# Minibinder variants against a bacterial histidine kinase

The target was a bacterial histidine kinase.

Target sequence: MRVDNIIQKKGTEVVTLSSESSISTLLATLAKHSIGAVVVVDGDKVVGIVSERDVVRHLADTESVEGQISSIMSRDLQTCGRDDDIRHLAAKMTERRIRHLPVMDGDELVAIVSIGDVVKSRLDDLEAERDHLHDYVHG

Starting binder sequence: GKIKIKWLAMEYPPWNVPTEEEMELVFNVLEEVIGNEDVDVEVDPDYQESRSYFWAKYKLKGKYYLTFIIANKDNLDDYKVRVYEV

All structures and effects on binding were predicted by computer, and none was measured.

## 1. Y84L

Y84L, in strand 5 of the binder, was predicted to be harmless. Tyr84 had rested against the target's Leu59 and Val65, whereas leucine reached only Val65. Elsewhere, binder Gln48 gained a hydrogen bond to target Arg57, and binder Val86 traded target Ala31 for Leu27. A smaller hydrophobic side chain apparently sufficed, but it brought no advantage, so the starting design remained the template, the best design so far and the basis of the next variant.

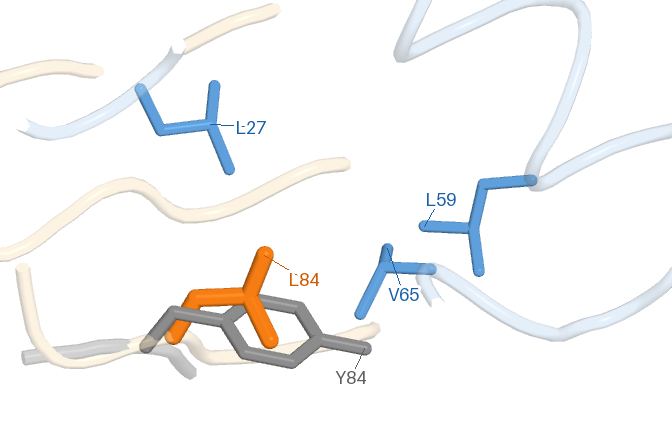
Y84L is shown with the old side chain in gray, the new one in orange, and target Leu27, Leu59 and Val65 in blue. The close-ups each come from a single predicted structure, whose polar contacts are dashed; some don't hold up in repeat predictions, and the text doesn't count them.

## 2. Q48K

The strand 2 mutation Q48K left predicted affinity about the same and was not kept. Gln48 had only grazed the target's Arg57, and lysine found no lasting partner, which suggested a position at the margin of the interface.

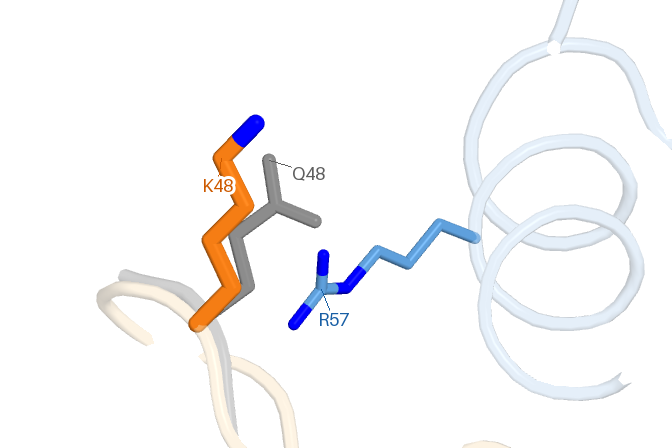
Q48K is shown beside target Arg57.

## 3. W15Q

W15Q, in a binder loop, gave a predicted loss and was discarded. Tryptophan had lain against the target's Met93, Thr94, Arg97 and Arg99. Its broad ring can cover both nonpolar surface and the flat ends of arginines, which glutamine probably could not match. The variant could not be placed reliably on the target, so its new contacts were unknown.

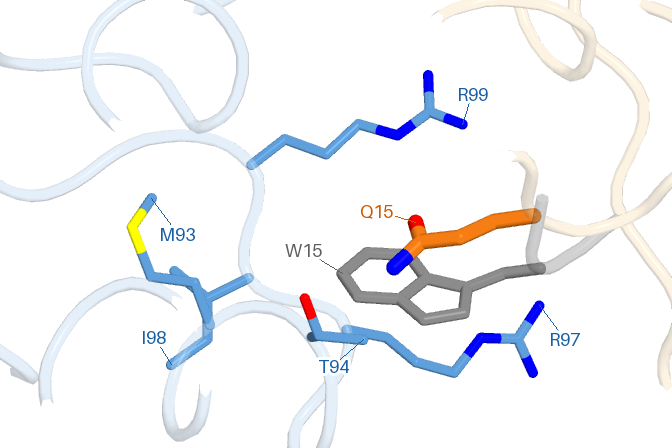
W15Q is shown with target Met93, Thr94, Arg97, Ile98 and Arg99.

## 4. R82V

The predicted effect of R82V, in strand 5, was neutral, and the template stood. Arg82 had formed a salt bridge with target Glu63, while valine made no stable contact. Binder Trp55 also lost its hydrogen bond to target Glu52. The salt bridge seemed dispensable, perhaps because water competes well for charged groups at a protein's surface.

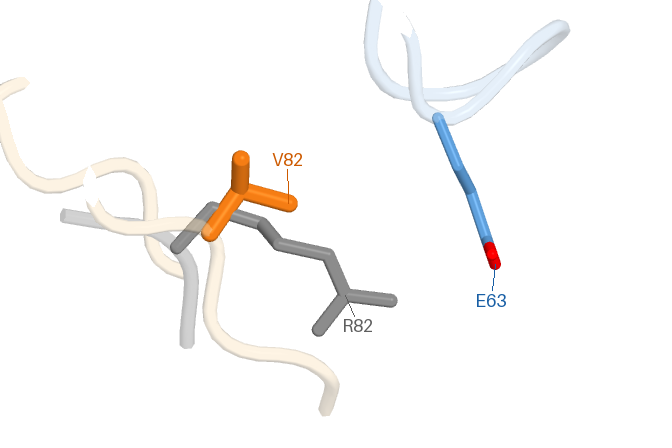
R82V is shown beside target Glu63.

## 5. Y53W

Y53W, in strand 3, brought neither a predicted gain nor a loss and was set aside. Tyrosine had touched Val56 and Ala60 on a target helix, and tryptophan extended this to Arg57. However, binder Ile70 lost contact with target Ala60, so the larger ring may simply have redistributed the packing.

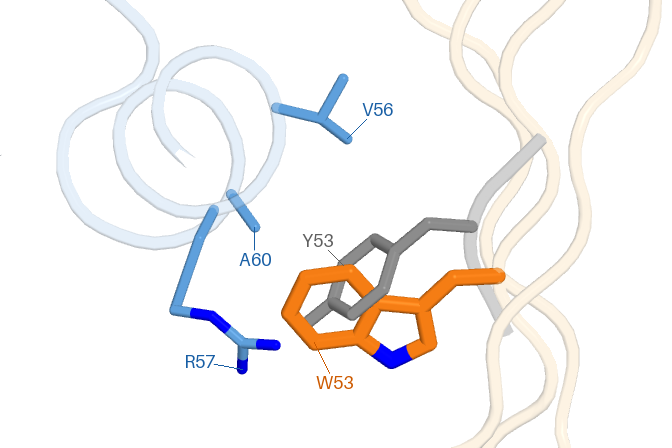
Y53W is shown with target Val56, Arg57 and Ala60.

## 6. Q48A and R51K

Together, Q48A in strand 2 and R51K in strand 3 were predicted to be harmless, and neither was carried forward. Gln48 had brushed target Arg57, while Arg51 had made a hydrogen bond to the backbone of target Ala60 and a salt bridge with target Asp61. Neither replacement held a steady contact, suggesting that these polar links added little overall.

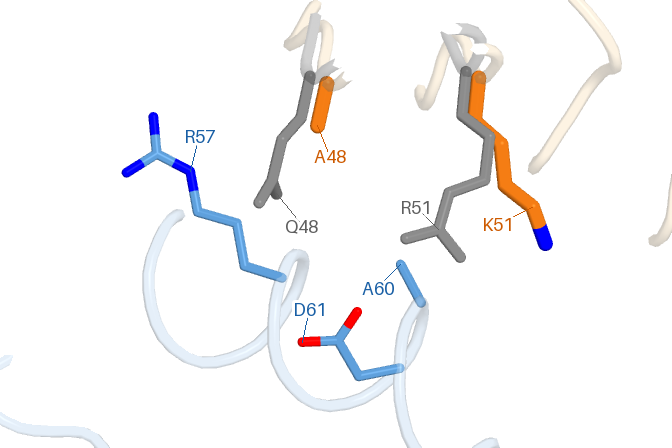
Q48A and R51K are shown with target Arg57, Ala60 and Asp61.

## 7. N16D

Predicted affinity hardly moved with the loop mutation N16D, so the template kept asparagine. Its hydrogen bond to target Arg97 became a salt bridge in the variant. Binder Trp15 also gained a hydrogen bond to the backbone of target Thr94, while binder Val86 lost touch with target Ala31. The cost of drawing a charge out of water may have offset the new pairing.

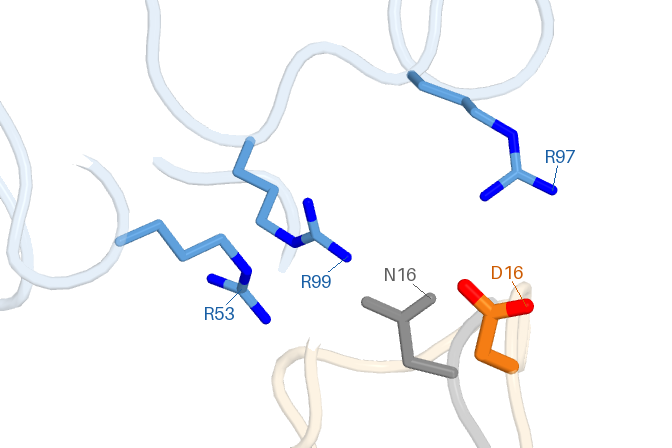
N16D is shown with target Arg53, Arg97 and Arg99.

## 8. Y84T

Y84T, in strand 5, was predicted to be harmful and was dropped. Tyrosine had covered the target's Leu59 and Val65, but the modelled threonine complex was too uncertain for contacts to be assigned. Since leucine had been tolerated here, threonine was probably too short or too polar for this hydrophobic patch.

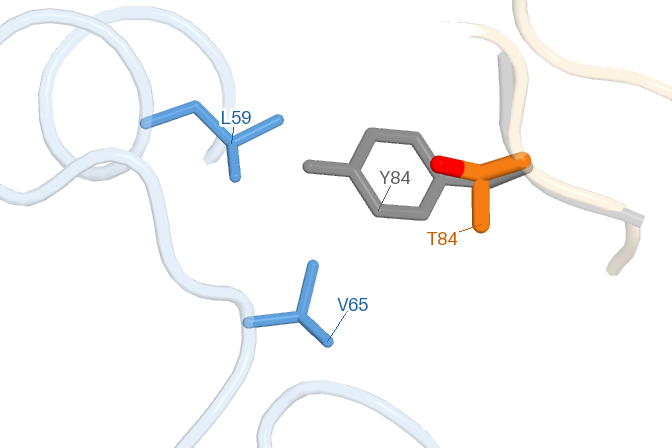
Y84T is shown laid onto the earlier design's pose, with target Leu59 and Val65.

## 9. W15E

The predicted effect of the loop mutation W15E was negative, and the template was unchanged. Glutamate might in principle have paired with the target's Arg97 or Arg99, but no dependable binding arrangement emerged. A complementary charge seemed a poor substitute for the ring's packing against those arginines, Met93 and Thr94.

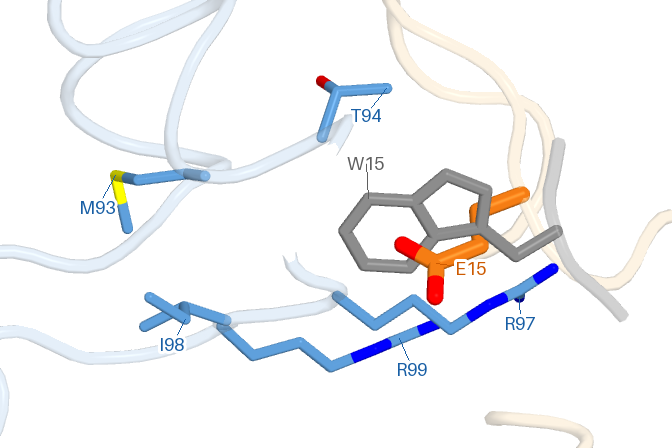
W15E is shown with target Met93, Thr94, Arg97, Ile98 and Arg99.

## 10. W15H

With W15H, predicted affinity was lower, and tryptophan stayed in the binder loop. Histidine retained an aromatic ring, but a smaller and more polar one, and the variant's position on the target was uncertain. Taken with glutamine and glutamate, this suggested that the target surface around Met93 and Arg97 called for a large, mostly nonpolar face.

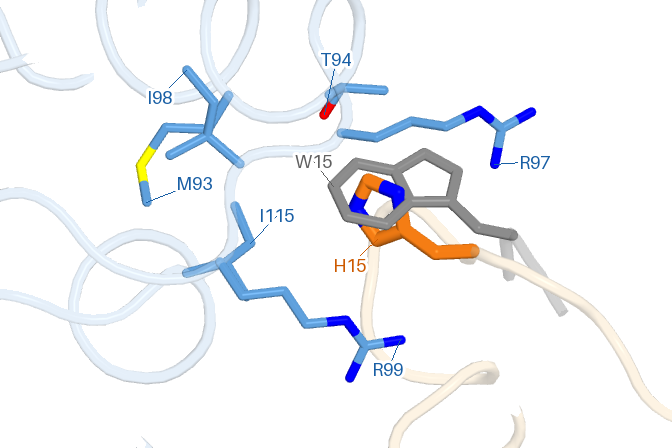
W15H is shown with target Met93, Thr94, Arg97, Ile98, Arg99 and Ile115.

## 11. P45A and R82K

P45A in strand 2, combined with R82K in strand 5, produced a large predicted gain, and this variant became the template. Pro45 had made a backbone hydrogen bond to target Arg53, whereas alanine had no persistent contact. At position 82, the salt bridge with target Glu63 gave way to a glancing touch from lysine.

These diminished contacts did not explain the result. Proline lacks a backbone NH and often fits poorly in a strand, so alanine may have relaxed the sheet. However, neither mutation was tried alone, and the credit belonged to the pair.

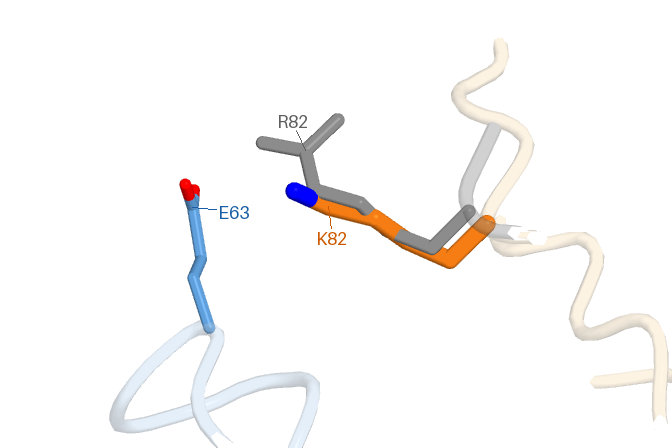
R82K is shown beside target Glu63.

## 12. Y84L

On the new template, Y84L was predicted to be helpful and was carried forward. In this background, the strand 5 tyrosine touched only target Val65, a contact that leucine preserved. Binder Arg51 also regained its salt bridge with target Asp61.

The same mutation had been neutral in variant 1, where it cost the contact with target Leu59. Here tyrosine no longer made that contact, so there may have been less to give up. The predicted value of the mutation thus depended on the rest of the binder.

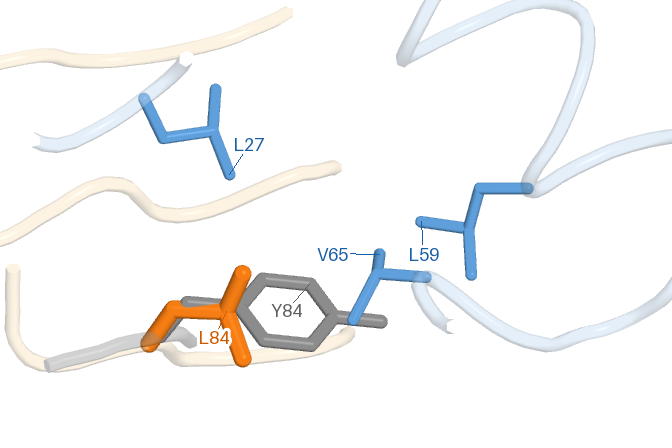
Y84L is shown with target Leu27, Leu59 and Val65.

## 13. K82F

K82F, in strand 5, made no clear difference to predicted affinity and was not adopted. In the current template Lys82 leaned on target Leu59, and phenylalanine touched both Leu59 and Glu63. Like the earlier valine, it suggested that this position was tolerant but did not reward added hydrophobicity.

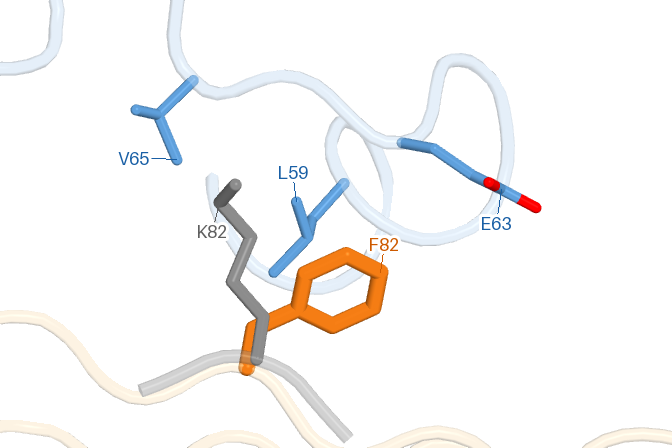
K82F is shown with target Leu59, Glu63 and Val65.

## 14. W55R

W55R, in strand 3, caused a large predicted loss and was rejected. Tryptophan had spanned Glu52, Arg53 and Val56 on a target helix and formed a hydrogen bond to Glu52. Arginine touched only Glu52, forming a salt bridge with it, while binder Lys57 lost its own bridge to that residue. Binder Trp15 and Tyr64 also parted from target Met93 and Ala31, respectively, although binder Lys80 gained packing against target Glu63. Arginine seemed to have replaced an existing charge pair at the price of broad nonpolar contact.

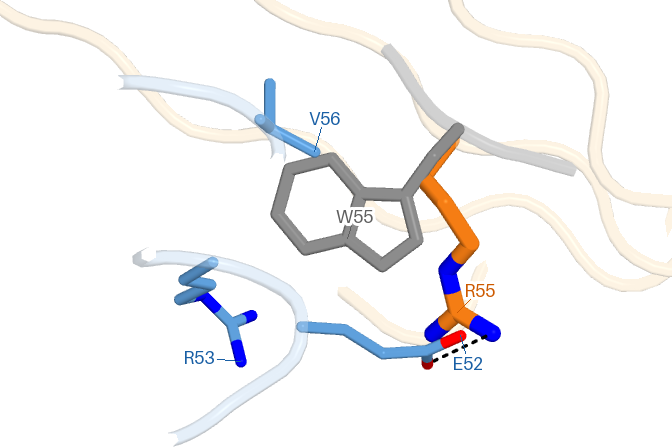
W55R is shown with target Glu52, Arg53 and Val56.

## 15. L84E

For L84E, in strand 5, the predicted effect was negative, so leucine was retained. Both side chains touched target Val65, so the difference probably lay in their chemistry. A carboxylate beside valine gives up some hydration and receives no polar partner in return, a reading consistent with the result for threonine.

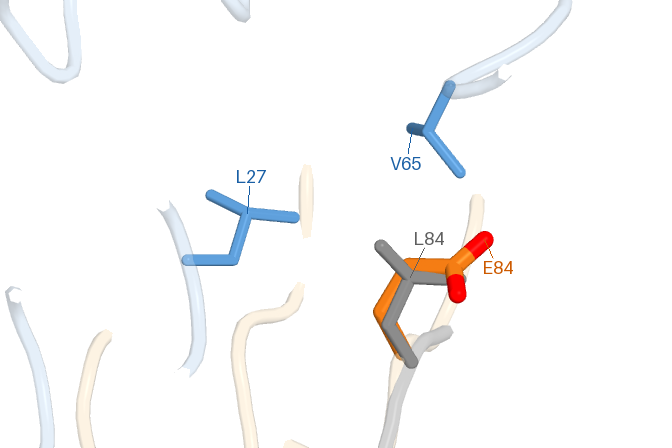
L84E is shown with target Leu27 and Val65.

## 16. L66Y

With L66Y, in strand 4, predicted affinity was higher, and the mutation joined the template. Leucine had contacted only target Leu27. Tyrosine kept that contact, reached target Ala31 and Glu52, and made a hydrogen bond to Glu52. In addition, binder Lys57 gained a hydrogen bond to the backbone of target Ile35, and binder Phe68 met target Leu27. A ring tipped with a hydroxyl probably suited this boundary between nonpolar surface and an acidic side chain.

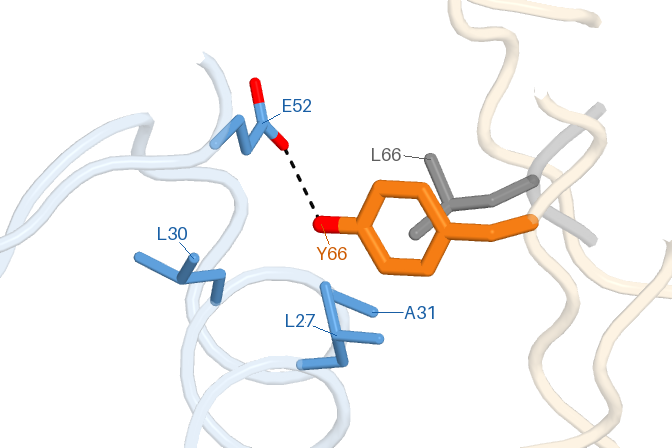
L66Y is shown with target Leu27, Leu30, Ala31 and Glu52.

## The final design and what the predictions favored

Variant 16 was the best overall. It carried P45A, L66Y, R82K and Y84L, its interface was modelled with confidence, and it represented a large predicted gain over the start.

Final binder sequence: GKIKIKWLAMEYPPWNVPTEEEMELVFNVLEEVIGNEDVDVEVDADYQESRSYFWAKYKLKGKYYYTFIIANKDNLDDYKVKVLEV

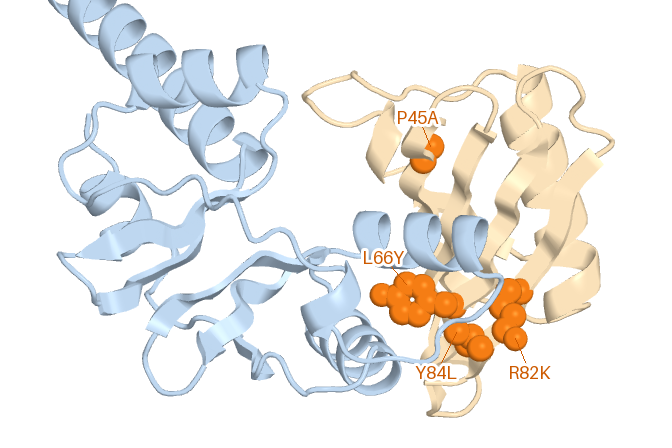
The whole final complex is shown with the target in pale blue, the binder in pale orange, and side chains that differ from the start as orange spheres.

The predictions favored a binder sheet that laid aromatic side chains across the target's helices. Binder Tyr53, Trp55, Tyr66 and Phe68 together covered target Leu27, Ala31 and the helical face from Glu52 to Ala60. Tryptophan at 55 and tyrosine at 66 each combined packing with a hydrogen bond to target Glu52. Beyond these, the preferred choices were tryptophan at binder loop position 15, against target Met93, Thr94, Arg97 and Arg99, and a hydrophobic residue such as leucine at binder position 84, against target Val65. Binder Ala45 and Lys82 were favored as a pair.

Salt bridges linked binder Asp44, Asp46, Arg51, Lys57 and Lys80 to target Arg53, Arg57, Asp61, Glu52 and Glu63, respectively. Most were never varied, and adding a bridge at binder position 16 or removing one at 51 had little predicted effect. The predictions argued chiefly against smaller polar residues at binder position 15, threonine or glutamate at 84, and above all arginine in place of the tryptophan at 55.